Mutating an antibody against a DNA-deoxyinosine glycosylase

The antibody covers a lysine-rich surface of this gammaproteobacterial enzyme, where an exposed strand runs beside a helix and a loop. The patch offers positive charges, open backbone groups and some hydrophobic side chains. Every structure and binding outcome here is computed, and none has been measured.

Target sequence: MSSELLTGLAPIIGTRPRLLLLGSMPGAASLLEQRYYAHPRNLFWPFMQQLFGIPVELGYQQRCQWLTAQGIALWDVIAHCERPGSLDSAIKKSSVICNAIPQLLEAEPQIRKICFNGAKAAEEFKRHLLPLLKHRTDIKYVQLPSSSPAHASQSKEQKLELWAKALG

Starting antibody variable domains: VH: DVQLQESGPSLVKPSQTLSLTCSVTGDSITRGDSSWIRKFPGNRLEYMGYVNSRRKTDYNPSLKSRISITRDTSKNQYYLDLNSVTTEDTATYYCANNGFQYWGQGTLVTVSA VL: DIVLTQSPATLSVTPGNSVSLSCRASQSITFQLHWYQQKSHESPRLLIKYLDIRASGIPSRFRGRGRGTRFRLSINSVETEDFGMYFCQQESNENDTFGGGTKLEIK

Folding the sequences together gives this model.
């Protein structure tokens, strides 16, 4: 199986974001569709409907426009990596190149909250990006249980409660 | 040079409301979370809650029914109200800012009949 | 809530020796764990933020480390000004909590 260099998605950013939500690297369905959280069983878009009233039946670009109207920006920590197979656990750590998140935070200083969709995103952020942000003492970092269907250790209701507290 | 200073009564009777003020200089309270923490006799610290720049509050669940944290951005002050106090609320009360990087000097509040 | 349990409750040390203070969490914390020092009659002072980043002005003899549910603050070559209370604190889940503290005292 050849090792492909994967490239993540462009960020979704509104005019004045208050919060940046970061995953680690888009999953296979999201890369194929070129849309954040595209897997049909991913809880992200259902959670956005519950929290902000964003109808899941809207087209993707309209859902993103509603989301950015809430002041929420989307991105991932990893911009490029090698991933043999399709699992995030297979990412070659030495191949990781991160997105220019420090530059985004400089351009949008009103972002004072960063939420991680899952532990992998938080771990990669701490390793590669947090040392570059020591001067931003005003940023709060919150880890959320993953919206991915592969992480079913908590109930949907338990996850929603944590997501609502962090994003609301 | 960010500075925080607590002010308010040092003695409050049981069942009354404890009201404290945090005055902040050197930075705007709109730039981050405005928090209250208390230290009990015996040195245990307890996070009480915050109010942020968007006026969203978050309170320690153990205090949620009795606590209110508010602010006045024109005075660069924020406030703690703790209702229905008992002697177990006797503590040194601190205001803190920016993820607990800056702390006030603390004010001892005794709850006694 | 994430419960933080610090041990030992009291640690006696001769200046010049090194110590390690423990903080154990009831749930995994990726990196939003911090350490504070509080000397008698002073306000708490931030020592280490986000596991291992020293706050401004903190001497290099203070080091933090940890992963998952187990975290430590190390003090190499303890100095007389280091005696006091040490607290860990977490903010990973929006309900900030403090550990019970470790008193570092002279032997």
């Amino acid at each position: 199986m050849s090792s492909e260099l994967l490239t993540g998605l462009a960020p979704i950013i509104g005019t004045r974001p208050r919060l940046l939500l970061l995953g680690s690297m888009p999953g296979a369905a999201s890369l194929l569709e070129q849309r954040y959280y595209a897997h049909p069983r991913n809880l992200f878009w259902p959670f956005m409907q519950q929290l902000f009233g964003i109808p899941v039946e809207l087209g993707y670009q309209q859902r993103c426009q509603w989301l950015t109207a809430q002041g929420i920006a989307l991105w991932d920590v990893i911009a490029h990596c090698e991933r043999p197979g399709s699992l995030d656990s297979a990412i070659k750590k030495s191949s990781v190149i991160c997105n220019a998140i420090p530059q985004l935070l400089e351009a949008e200083p009103q972002i004072r909250k960063i939420c991680f969709n899952g532990a992998k995103a938080a771990e990669e952020f701490k390793r590669h990006l947090l040392p570059l942000l020591k001067h931003r003492t005003d940023i709060k970092y919150v880890q959320l249980p993953s919206s991915s269907p592969a992480h079913a250790s908590q109930s949907k209701e338990q996850k929603l409660e944590l997501w609502a507290k962090a994003l609301g | 040079d960010v500075q925080l200073q607590e002010s308010g009564p040092s003695l409050v009777k049981p069942s009354q409301t404890l009201s404290l003020t945090c005055s902040v200089t050197g930075d705007s309270i709109t730039r981050g979370d405005s928090s209250w923490i208390r230290k009990f006799p015996g040195n245990r610290l307890e996070y009480m809650g915050y109010v942020n720049s968007r006026r969203k509050t978050d309170y320690n669940p153990s205090l949620k029914s009795r606590i209110s944290i508010t602010r006045d951005t024109s005075k660069n002050q924020y406030y703690l109200d703790l209702n229905s106090v008992t002697t177990e609320d006797t503590a040194t009360y601190y205001c803190a800012n920016n993820g607990f990087q800056y702390w006030g000097q603390g004010t001892l509040v005794t709850v006694s009949a | 809530d994430i419960v933080l349990t610090q041990s030992p409750a009291t640690l006696s040390v001769t200046p010049g020796n090194s110590v390690s203070l423990s903080c154990r969490a009831s749930q995994s914390i990726t990196f939003q764990l911090h350490w504070y020092q509080q000397k008698s009659h002073e306000s708490p002072r931030l020592l280490i933020k986000y596991l291992d980043i020293r706050a401004s002005g903190i001497p290099s003899r203070f080091r933090g480390r940890g992963r998952g549910t187990r975290f430590r603050l190390s003090i190499n070559s303890v100095e007389t000004e280091d005696f006091g209370m040490y607290f860990c604190q977490q903010e990973s889940n929006e309900n900030d909590t403090f550990g019970g503290g470790t008193k570092l005292e002279i032997k």

Numbering runs sequentially along each chain, without an antibody numbering scheme. Each variant is built on, and compared with, the best design so far, called the template.

Q: How does light-chain S92Y alter the way the binder recognises the target?

A: Predicted recognition improves, and the variant becomes the template. In CDR-L3, Ser92 makes a backbone-to-backbone hydrogen bond with target Gln143. Tyrosine keeps it and also rests against that glutamine, while light-chain Tyr50 gains a bond to the backbone of target Tyr141. The larger side chain probably seats the loop more snugly along the strand.

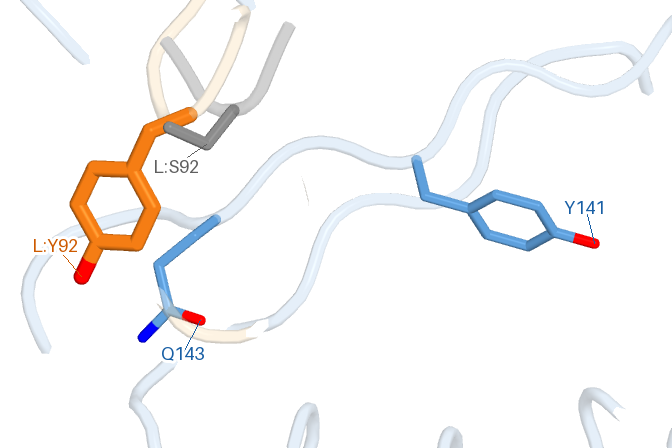
Light-chain S92Y beside target Tyr141 and Gln143, with the old side chain gray, the new one orange and target residues blue. Each close-up shows one of several predicted models, with close polar atoms joined by dashes; the description keeps to bonds found in a majority of the models.

Q: Verdict on light-chain Y50R?

A: Strongly detrimental in the prediction, so the template stands. Tyr50, in CDR-L2, lies against target Tyr141 and hydrogen-bonds to its backbone. Arginine still touches Tyr141 but bonds instead to the backbone of target Arg136 and Ile139. A flexible, positive side chain may be a poor substitute for an aromatic ring on this basic surface.

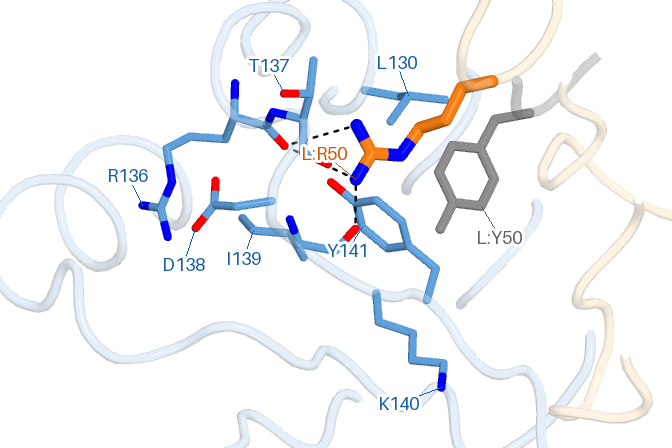
Light-chain Y50R with target Leu130 and the stretch from Arg136 to Tyr141.

Q: Tell me plainly, does heavy-chain R54K/D58S with light-chain L51P help or harm binding?

A: It harms predicted binding badly and is dropped. In the template, heavy-chain Arg54 meets target Arg18, heavy-chain Asp58 forms a salt bridge with target Lys165, and light-chain Leu51 touches target Lys126. The variant cannot be placed reliably on the target, so its contacts are unknown and no single mutation can be blamed.

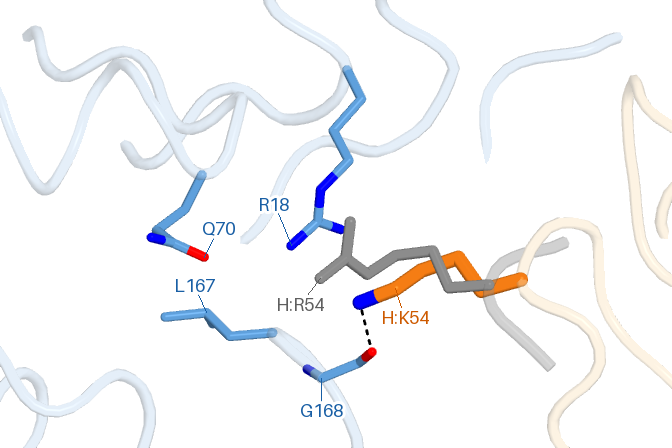
Heavy-chain R54K near target Arg18, Gln70, Leu167 and Gly168.

Q: What does light-chain N95W do to recognition?

A: Modelled recognition worsens, and the template is kept. Asparagine and tryptophan alike only graze target Lys165 from CDR-L3. Meanwhile, light-chain Gln32 stops resting against target Tyr141, and light-chain Tyr50 loses its bond to that residue's backbone. The bulky ring seems to disturb the fit without adding a useful contact.

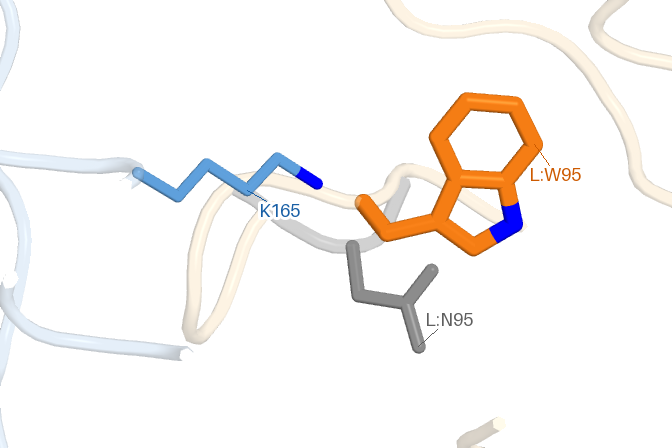
Light-chain N95W beside target Lys165.

Q: And the verdict on heavy-chain D58V with light-chain Y92L/N93G?

A: About neutral as computed, so the template stays. Heavy-chain Val58 touches target Lys165 but cannot form the salt bridge. Light-chain Leu92 retains both the backbone bond and the contact with target Gln143, while Gly93 next to it gives up target Leu162. Heavy-chain Lys56 newly reaches target Gly168, and light-chain Glu94 reaches target Ala166, so gains may offset losses.

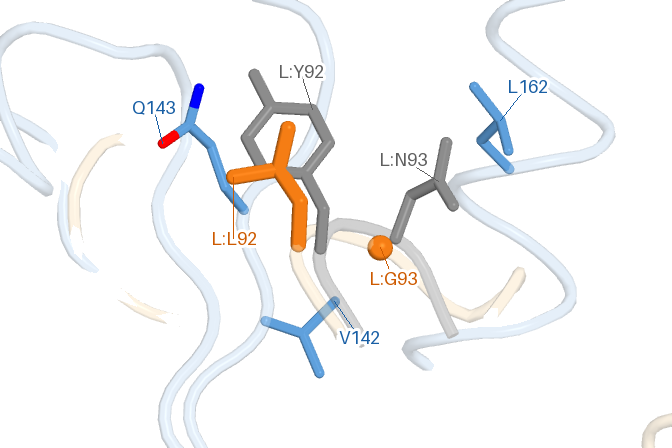
Light-chain Y92L/N93G with target Val142, Gln143 and Leu162.

Q: Does heavy-chain R54M help or harm?

A: It does great harm to predicted binding and is discarded. Arg54, in CDR-H2, lies against target Arg18 despite their shared positive charge. Methionine removes the repulsion but finds no lasting contact, and light-chain Gln32 loses its hold on target Tyr141. Arginine's reach and flat end group may be worth more than the charge costs.

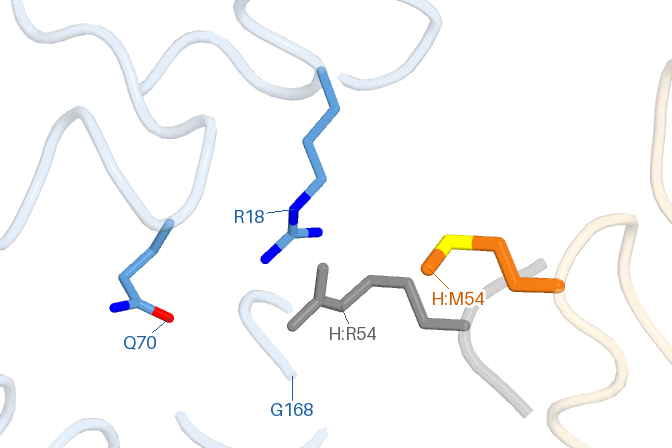
Heavy-chain R54M near target Arg18, Gln70 and Gly168.

Q: How does light-chain K49R/D52N/N95G change recognition?

A: Recognition is predicted to improve, and all three mutations enter the template. Lys49, a framework residue, only brushes target Thr137, whereas arginine settles against it and hydrogen-bonds to the backbone of target Lys134. Light-chain position 52 trades its salt bridge with target Lys126 for a hydrogen bond, and Gly95 in CDR-L3 remains marginal to target Lys165. The new anchor on the target loop is a plausible cause, but this variant cannot separate the mutations.

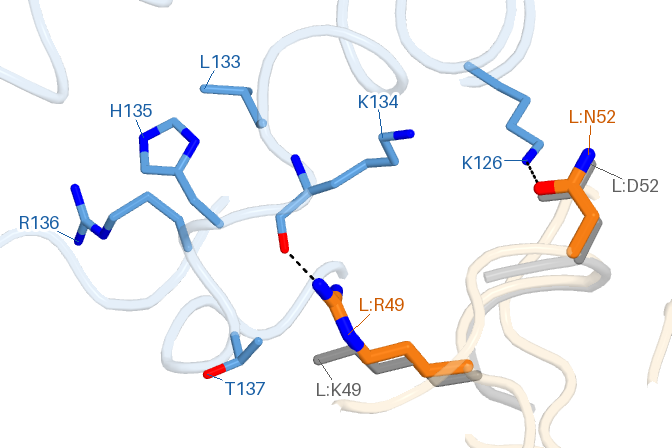
Light-chain K49R/D52N with target Lys126 and the stretch from Leu133 to Thr137.

Q: What is the verdict on light-chain E91D?

A: Highly detrimental in the model, leaving the template in place. Glu91, in CDR-L3, forms a salt bridge with target Lys140. Aspartate still touches the lysine but loses the bridge, presumably because it is one carbon shorter. Light-chain Thr30 also loses target Ala122 and Gln143, and new heavy-chain contacts do not compensate.

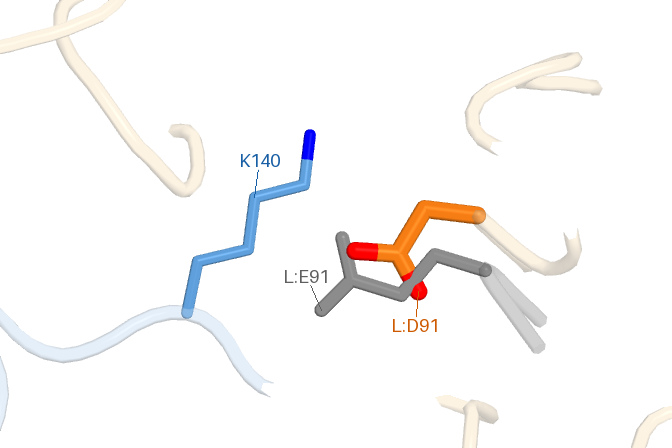
Light-chain E91D beside target Lys140.

Q: Plainly, does heavy-chain D33T/D58E with light-chain Y50S help or harm?

A: It harms computed binding severely and is not kept. Heavy-chain Asp33, in CDR-H1, has a salt bridge with target Lys140, while threonine makes no stable contact. Heavy-chain Glu58 touches target Lys165 without bridging to it, despite its charge. Light-chain Ser50 gives up target Tyr141 and Lys126 and merely skims Leu130. Any of these losses could contribute.

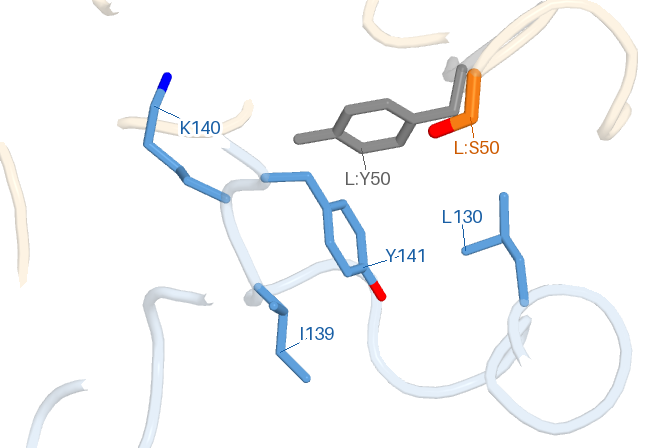
Light-chain Y50S with target Leu130, Ile139, Lys140 and Tyr141.

Q: How does heavy-chain D33V/K56Y/D58Y affect recognition?

A: Predicted recognition worsens sharply, so the template holds. Val33 loses the salt bridge to target Lys140. In CDR-H2, Tyr56 touches target Gly168 as lysine did, and Tyr58 meets target Lys165 with no charge to pair with it. Removing acids from a lysine-rich site is a likely cause, though the individual effects are unknown.

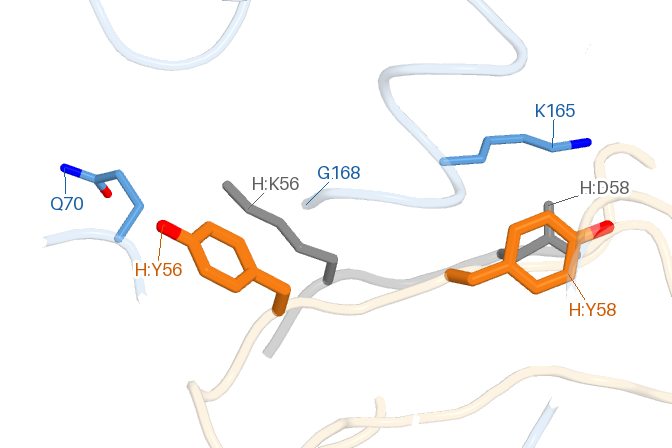
Heavy-chain K56Y/D58Y near target Gln70, Lys165 and Gly168.

Q: Verdict on heavy-chain D58K with light-chain L51R/N93G?

A: Very detrimental by prediction, and the variant is set aside. Heavy-chain Lys58 loses the salt bridge and any steady contact with target Lys165. Light-chain Arg51 brings positive charge close to target Lys126, which leucine only skirted. Light-chain Gly93 exchanges contact with target Leu162 for a backbone hydrogen bond to Lys165. Repulsion from the target's lysines probably outweighs that gain.

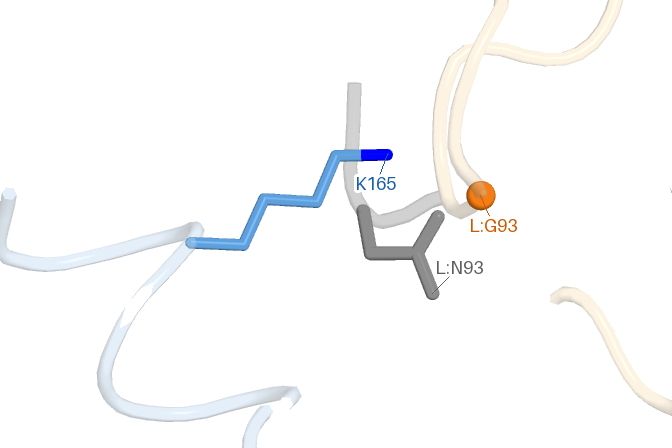
Light-chain N93G beside target Lys165, with the old binder laid onto the new pose.

Q: Is heavy-chain R31S a help or a harm?

A: Neither, really: predicted binding is about the same, and the template is unchanged. Arg31, in CDR-H1, leans against the like-charged target Arg112 and hydrogen-bonds to it through its own backbone. Serine keeps that bond while shedding both the contact and the repulsion, which may roughly cancel.

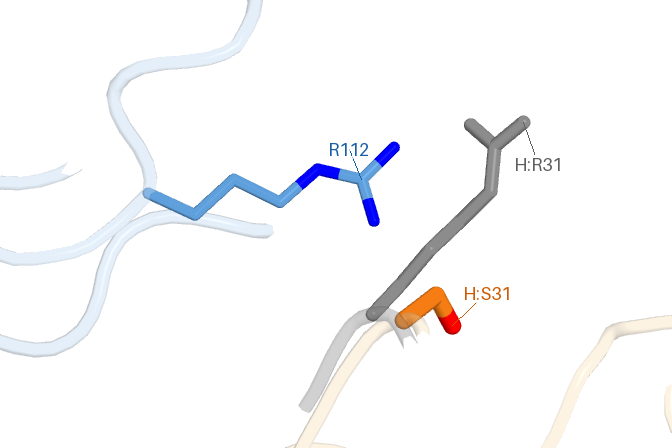
Heavy-chain R31S beside target Arg112.

Q: How does light-chain N52D alter recognition?

A: Modelled recognition improves, and this variant becomes the template. Restoring the original aspartate in CDR-L2 turns a hydrogen bond with target Lys126 back into a salt bridge, apparently outweighing a few contacts lost elsewhere. This suggests that the earlier triple mutation owed its gain to K49R, N95G or both.

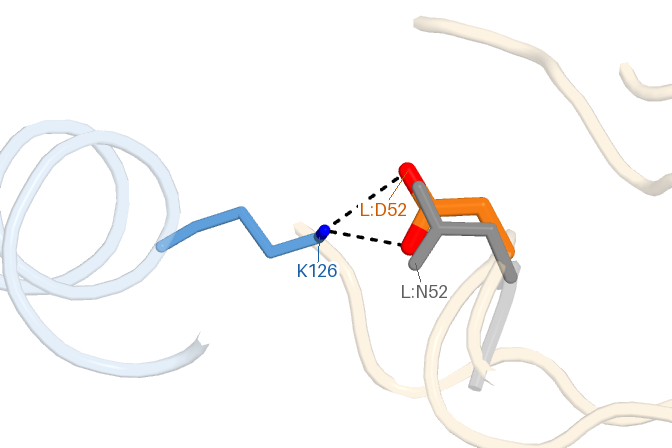
Light-chain N52D beside target Lys126.

Q: And the verdict on heavy-chain D58K alone?

A: Strongly detrimental as computed, so Asp58 stays. Lysine loses the salt bridge with target Lys165 and makes no stable contact, and hydrogen bonds from heavy-chain Gln101 and light-chain Tyr50 and Glu94 disappear too. Since valine was tolerated in one combination, placing a positive charge opposite Lys165 probably costs more than losing the bridge alone.

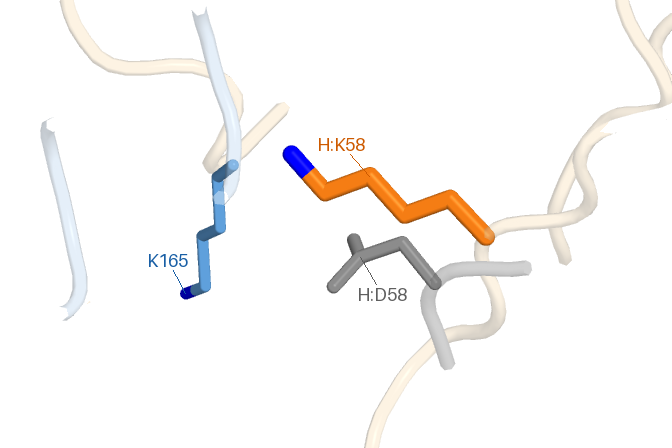
Heavy-chain D58K beside target Lys165.

The best design overall carries light-chain K49R/S92Y/N95G and the original heavy chain. It is predicted to bind far better than the starting antibody, with a confidently modelled interface.

Final sequence: VH: DVQLQESGPSLVKPSQTLSLTCSVTGDSITRGDSSWIRKFPGNRLEYMGYVNSRRKTDYNPSLKSRISITRDTSKNQYYLDLNSVTTEDTATYYCANNGFQYWGQGTLVTVSA VL: DIVLTQSPATLSVTPGNSVSLSCRASQSITFQLHWYQQKSHESPRLLIRYLDIRASGIPSRFRGRGRGTRFRLSINSVETEDFGMYFCQQEYNEGDTFGGGTKLEIK

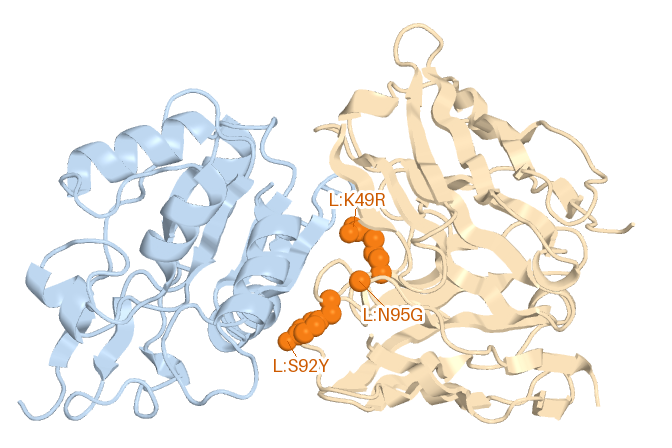
The final complex, with the target pale blue, the binder pale orange and side chains that differ from the start as orange spheres.

The predictions favor acids facing the target's lysines: light-chain Asp52 at Lys126, heavy-chain Asp58 at Lys165, and heavy-chain Asp33 and light-chain Glu94 at Lys140, with Glu94 also reaching Lys113. Light-chain position 91 prefers glutamate to the shorter aspartate, although its bridge is not evident in the final model.

Along the target strand, they favor light-chain Tyr50 against Tyr141 and a sizeable side chain such as tyrosine at light-chain position 92 against Gln143. Light-chain Phe31, never varied, fills the hydrophobic patch around target Phe116, Leu130 and Tyr141. Arginine suits heavy-chain position 54, where it finally bonds to the backbone of target Gly168. Light-chain Arg49 anchors the target loop, though its benefit is never separated from that of Gly95. Heavy-chain position 31 accepts either arginine or serine.

The predictions argue against positive charge opposite target Lys165, tryptophan at light-chain position 95, and replacing light-chain Tyr50 or heavy-chain Arg54 with the alternatives tried.